Redesigning a nanobody against a DUF1795 protein

The target is a DUF1795 domain-containing protein from Alphaproteobacteria.

Target sequence: MRSMLAPCIAALMGLATPTLADTPVTYTDSGKALFQFEVPDFWTLRVGGPREIEDSAVGDARGVARVMGMRPVTDDNVWIGFVSPTGVSSIEGGIRYLQDIDKFLVKDPQVSGSSKATIGGLPAQVIRGTGRRDGRGINFTATVIDLPGNRVAVAVAILRDGADPAYVNDLNDIFGSFRSAR

Starting nanobody (numbered sequentially, like the target): QLQLQESGPGLVKPSETLSLTCTVSGGSISGGFFNWGWIRQPPGKGLEWIGDIFLGIFTYYNPSLENRVTISVDTSKNQFSLKLSSVTAADTAVYYCARILGELRGRLVIDVRGQGTLVTVSS

Folding the sequences together gives this model.
């Protein structure tokens, strides 16, 4: 009686080559897919989600917009985050949202330029500038992308002094893979 | 050089709130691009991720615990904390605080971890 070798044999006989250079990711809010992109190999991904706060005696129920953060495993000086904030339906609204969160990301921000772009076939605004973080100079690129369904995607990429410039290619690849999920 | 140290009561009664603090030394919680979080190991079981926080405001919670978990940061003390409400005997574990880089291929990447503190939930 040879009852139980099938699980071990199945594991040993795996068909897929697990070599994965880029990982597809879909940003979802309330069960609806909004956009997608690919994460380069050797970048970490952190996904947040909305949460109601029930410990308050007041019973305040506030959602926190999900932020997808990414950074290279080996370089502490590069980061990019994506969010689609609820209640923000235009590029202009996304820019106002950026003004509300910039104090958590960049100290003493100075905008150096702003331009229109097309990302994934969608209208976008790109805002570039400089600032400081943890006592070090940084360059930022904030991008607001107009999505179907009266939503926007907001992205902030930050490179601190000392970042390996090769990671700019990875950031460009992330945006090159961006598309709406509809 | 960077060190994380857990503190808090080792004994908590059922239905009460477990409260732990992690003190960070040799680096700043508000610097860099790191998530700061909590993991636990129940007796005889594997490690379980509880949650983490980024920038003091973006929280990431284990869905099985999210209705009972709050993680917060006190940047003035260079500390972050865990509150786990309505505990039962199933919450007895060694609790660790950690600096987290994110996920790679579906696995959390933790680069610095505290020594751990046992919390027992008992009448």

None of these binders was made or tested, so every structure and binding effect is a prediction.

How is predicted binding affected by G56F/Y60V? In the binder's CDR2 loop, Gly56 has no stable partner, while Tyr60 lies against target Arg46, Val47 and Gly48 and hydrogen-bonds to the backbone of Val67.

Result: Positively, and this design becomes the parent sequence. Phe56 grazes target Phe104, and Val60 keeps only Arg46. The binder shifts, bringing its Phe54 onto target Arg46 and Gly48 and its Leu55 onto Trp79. The new seating may explain the gain, but neither substitution can be credited alone.

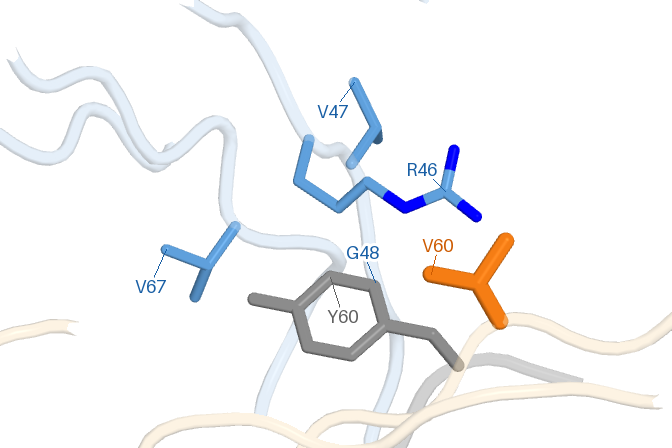
Y60V beside target Arg46, Val47, Gly48 and Val67, with the old side chain gray, the new one orange and the target blue. Here and below, any dashes link polar atoms that lie close in one sampled model; some don't hold up in repeat predictions, and the text doesn't count them.

If we make G31S, do we lose affinity? Gly31, in CDR1, hydrogen-bonds through its backbone to target Asp134.

Result: Yes, predicted affinity falls, so Gly31 stays. Serine also bonds to Asp134, but binder Phe54 loses target Arg46, and Phe58 loses Gly48 and Gly49. Glycine may allow a loop shape that seats the rest of the binder better.

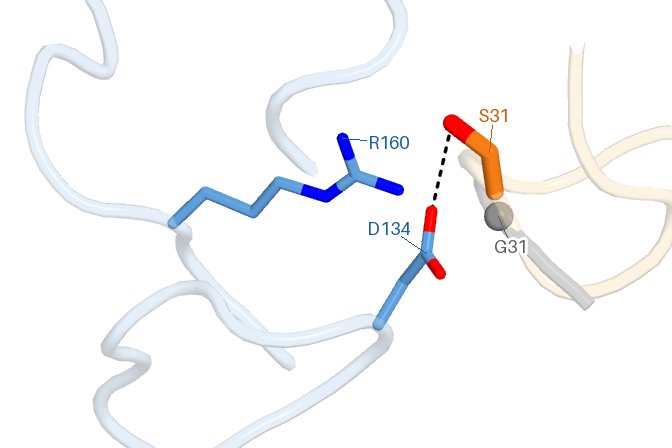
G31S with target Asp134 and Arg160.

Would I57E help or hurt the interaction? Binder Ile57 rests on target Ile53 and Phe104 and shares a backbone hydrogen bond with Arg51.

Result: It helps in the model, and joins the parent sequence. Glu57 gives up Ile53 but keeps the other contacts and adds a salt bridge to Arg51. Pairing with that positive charge is the likely benefit.

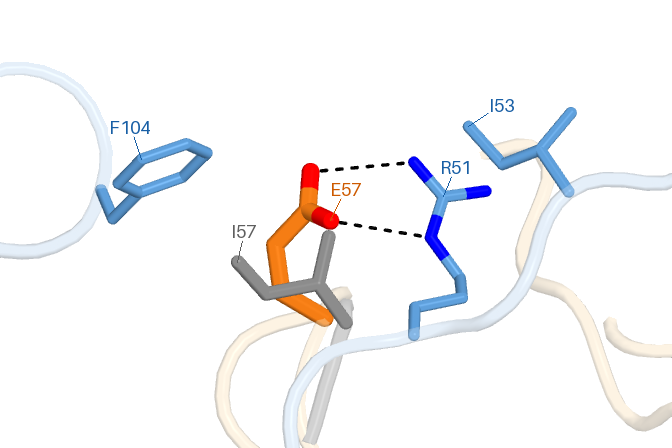
I57E with target Arg51, Ile53 and Phe104.

What does I53W/L104V do to binding? Binder Ile53 only brushes target Arg51, and Leu104, in CDR3, sits against target Phe42.

Result: Predicted binding is far worse, and both substitutions are dropped. The binder cannot be placed reliably, so there are no contacts to explain the loss or to show which change is responsible.

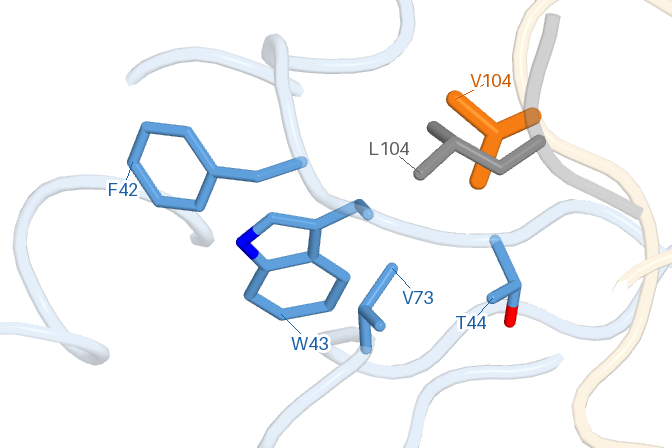
L104V with target Phe42, Trp43, Thr44 and Val73.

Does F33G cost us affinity? The ring of binder Phe33 nestles among target Trp79, Arg133, Ile158 and Arg160, while its backbone bonds to Arg71.

Result: Yes, computed affinity falls sharply, and Phe33 stays. No trustworthy binding arrangement emerges. Removing the ring probably empties an important packing site and may also loosen the loop.

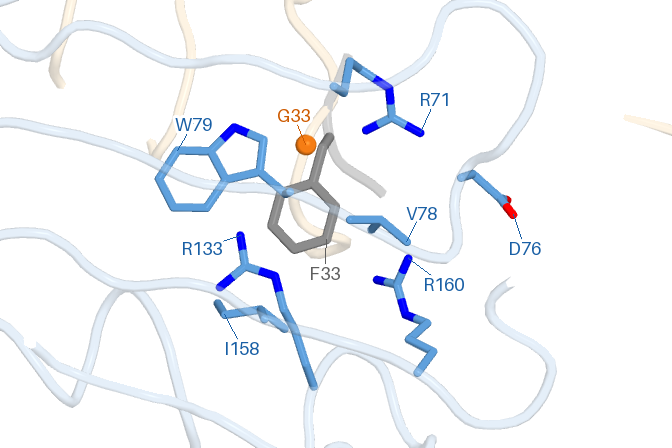
F33G with target Arg71, Trp79, Arg133, Ile158 and Arg160.

Would L104F/R105N help or hurt? Binder Leu104 touches target Phe42, and binder Arg105 forms a salt bridge with Asp41.

Result: It is predicted to hurt badly, and the parent sequence stands. The model finds no dependable placement. Asparagine cannot preserve the salt bridge and phenylalanine may be too bulky, but their effects cannot be separated.

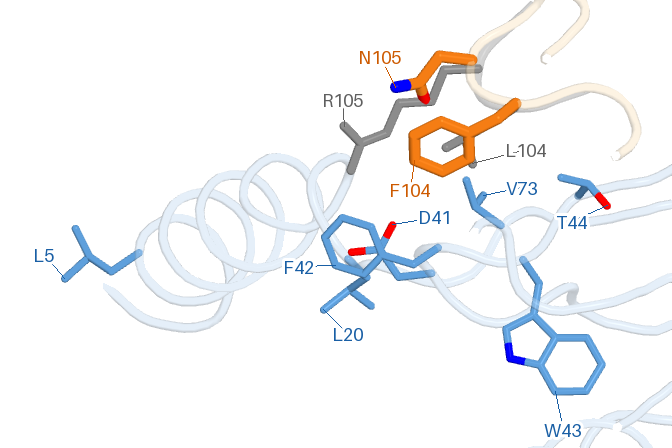
L104F/R105N with target Asp41, Phe42, Trp43, Thr44 and Val73.

How does binding respond to L55R? Binder Leu55 lies on a hydrophobic patch formed by target Trp79 and Leu105.

Result: Very negatively in the prediction, so Leu55 is kept. Arginine hydrogen-bonds to the backbone of target Phe104, but loses the leucine's packing and approaches target Arg133. Lost hydrophobic contact and charge repulsion probably outweigh the new bond.

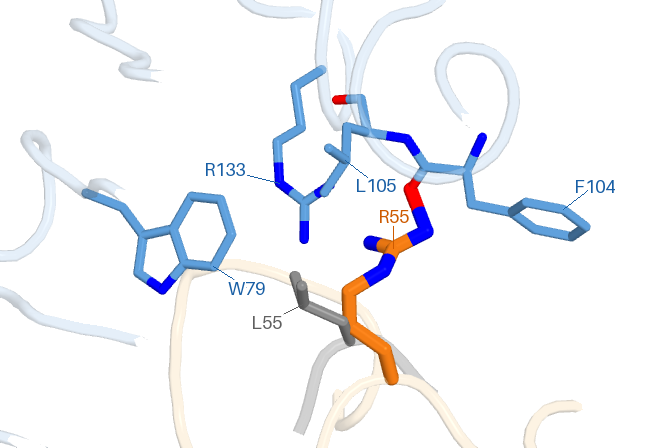
L55R with target Trp79, Phe104, Leu105 and Arg133.

If we make S28E, does affinity drop? Binder Ser28 hydrogen-bonds to target Asp134.

Result: Yes, it is expected to drop, and the substitution is set aside. The hydrogen bond disappears, and glutamate puts a negative charge near Asp134, which likely repels it.

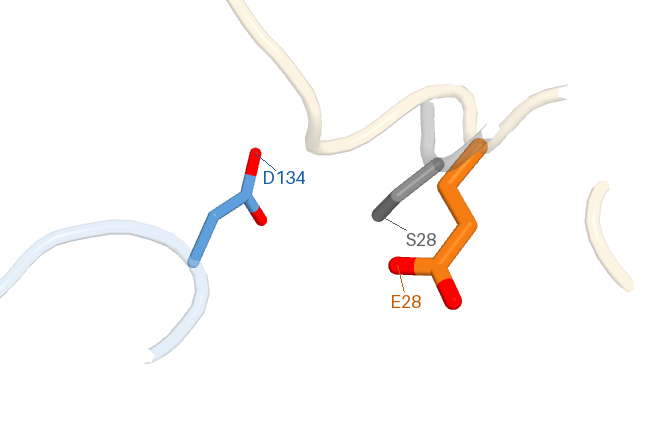
S28E with target Asp134.

Would F34S strengthen or weaken the interaction? Binder Phe34 leans against target Asp76.

Result: It strengthens the modelled interaction and enters the parent sequence. Ser34 hydrogen-bonds to target Arg71 and Asp76. The binder's backbone also gains bonds, from Phe33 and Ser34 to Asp76 and from Gly31 to Arg133, although Phe33 loses touch with Arg160. A small polar residue seems to suit this charged spot better than an aromatic ring.

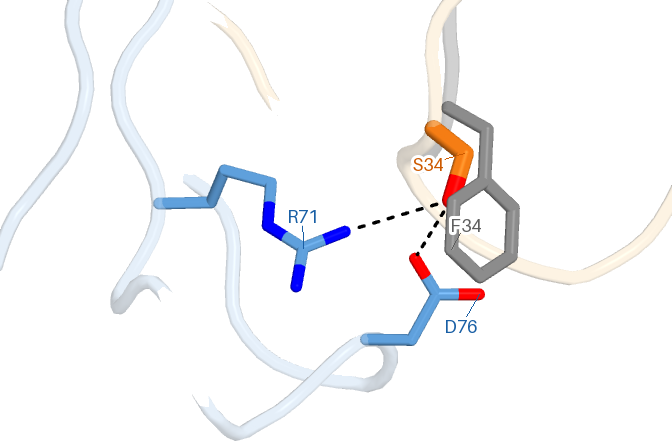
F34S with target Arg71 and Asp76.

How is binding affected by F33Y? Binder Phe33 now sits among target Asn77, Trp79, Arg133 and Ile158, with backbone bonds to Arg71 and Asp76.

Result: Predicted binding suffers greatly, and phenylalanine remains. Tyrosine keeps most of the packing but loses Asn77 and the bond to Arg71. Its hydroxyl gains no hydrogen bond to the target, suggesting a snug site that tolerates the extra polar group poorly.

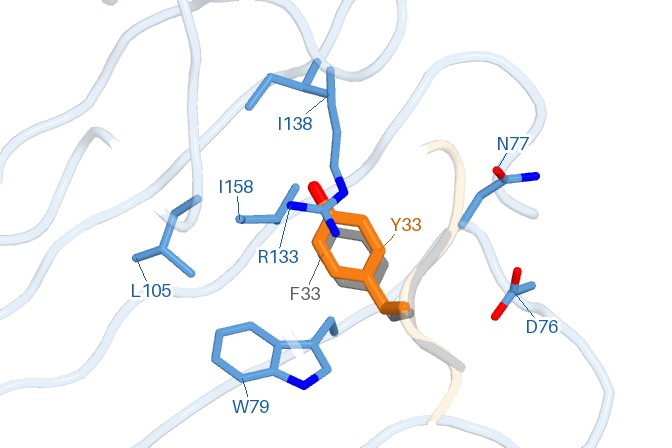
F33Y with target Asp76, Asn77, Trp79, Arg133 and Ile158.

Do we give up affinity with L55V? In the parent sequence, Leu55 spans target Trp79 and Leu105.

Result: Yes, a great deal by the model's estimate, so we keep leucine. Valine touches Trp79 but not Leu105, and backbone bonds from binder Gly32 to target Arg133 and from Glu57 to Arg51 are lost. Hydrophobicity alone is apparently not enough without leucine's reach.

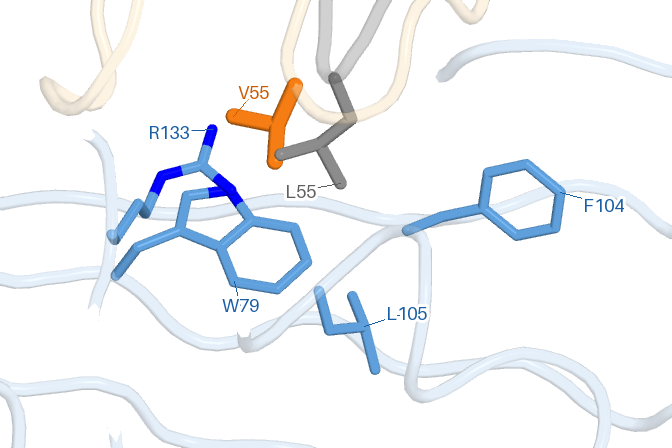
L55V with target Trp79, Phe104, Leu105 and Arg133.

Is F33N a help or a hindrance? It replaces the binder ring that contacts target Asn77, Trp79, Arg133 and Ile158.

Result: A major hindrance to predicted binding, and it is discarded. Asparagine still touches Trp79 and hydrogen-bonds to Asp76 and Arg133, but no longer reaches Ile158. Polar bonds seem a poor replacement for the ring's broad nonpolar surface.

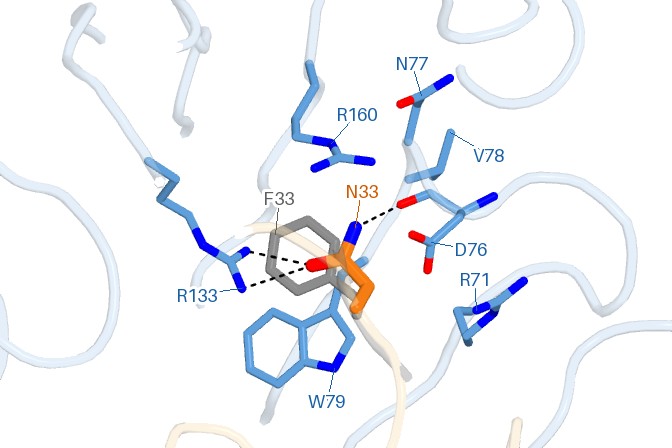
F33N with target Arg71, Asp76, Asn77, Trp79 and Arg133.

What happens to binding with F54Y? Binder Phe54 lies across target Arg46, Gly48 and Val67.

Result: It is computed to be much weaker, so Phe54 stays. Tyrosine adds a hydrogen bond to the Gly48 backbone but loses Val67. The backbone bonds from binder Gly32 to target Arg133 and from Glu57 to Arg51 also go. Accommodating the hydroxyl may push both loops out of position.

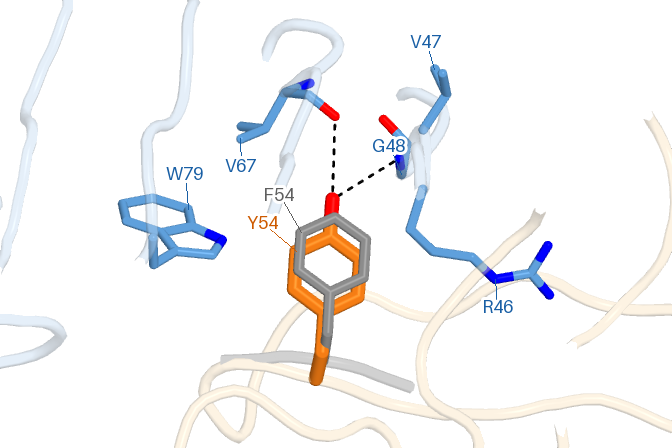
F54Y with target Arg46, Val47, Gly48, Val67 and Trp79.

If we make S28K/T59L, do we lose affinity? Binder Ser28 bonds to target Asp134. Binder Thr59 rests on target Arg51 and holds the Gly49 backbone through both its own backbone and its hydroxyl.

Result: Yes, predicted affinity falls steeply, and neither substitution is kept. Lys28 forms a salt bridge with Asp134, but Leu59 loses the Gly49 bonds and only skims Arg51. Its neighbors Glu57 and Phe58 lose contacts too. Disruption of CDR2 is a plausible cause, though neither change is tried alone.

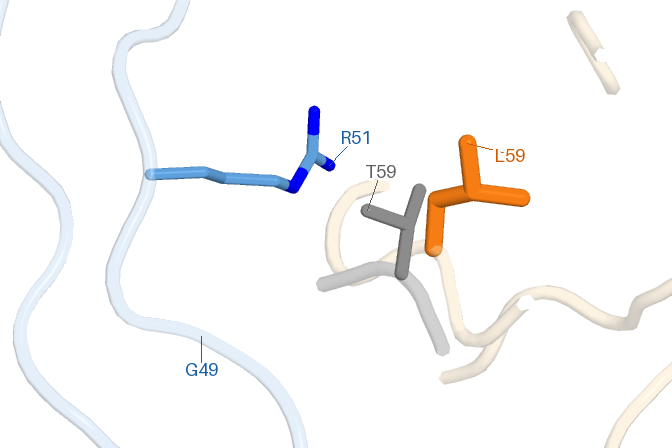
T59L with target Gly49 and Arg51.

Would L55Q help or hurt? Binder Leu55 still contacts target Trp79 and Leu105.

Result: It hurts predicted binding, and the parent sequence is unchanged. Glutamine hydrogen-bonds to target Arg133 but gives up the hydrophobic patch, while binder Phe54 moves from Gly48 and Val67 to Trp79. As with arginine and valine, failing to cover the patch is the likely cost.

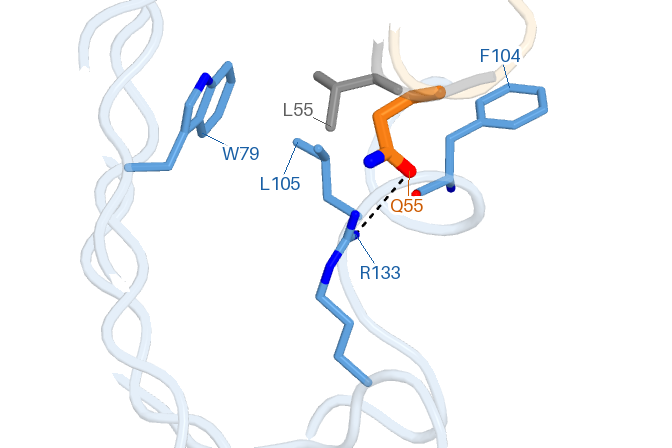
L55Q with target Trp79, Phe104, Leu105 and Arg133.

The best design carries F34S/G56F/I57E/Y60V. It is predicted to bind far better than the starting nanobody, and its interface is modelled with confidence.

Final sequence: QLQLQESGPGLVKPSETLSLTCTVSGGSISGGFSNWGWIRQPPGKGLEWIGDIFLFEFTVYNPSLENRVTISVDTSKNQFSLKLSSVTAADTAVYYCARILGELRGRLVIDVRGQGTLVTVSS

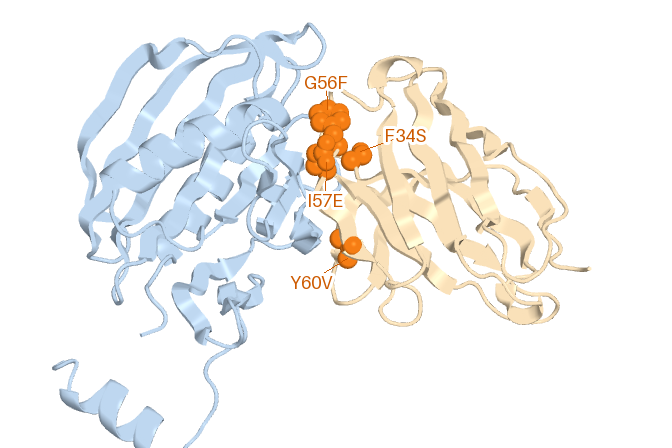
The final complex, with the target pale blue, the binder pale orange and the side chains that differ from the start as orange spheres.

Against this target, the predictions favor closely fitted nonpolar side chains at the heart of the interface. Binder Phe33 sits against target Trp79, Arg133 and Ile158, binder Phe54 covers Arg46, Gly48 and Val67, and binder Leu55 spans Trp79 and Leu105. Every replacement tried at these positions lowers predicted binding, even conservative ones.

Around that core, they favor polar partners matched to the target: a small hydrogen-bonding residue at binder position 34 for Arg71 and Asp76, and an acid at 57 for Arg51. They also favor keeping binder Ser28 and Gly31. Phe56 and Val60 are supported only as a pair, and the case for retaining binder Ile53, Thr59, Leu104 and Arg105 likewise rests on double substitutions. Binder Asp52 and Glu103 form salt bridges with target Arg46, and Phe58 lies along target Gly48 to Pro50, though none of these is varied.

The predictions argue against placing like charges near target Arg133 or Asp134, shortening the core side chains, or adding hydroxyls to the core rings. At this interface, a new hydrogen bond is unlikely to repay the loss of good hydrophobic packing.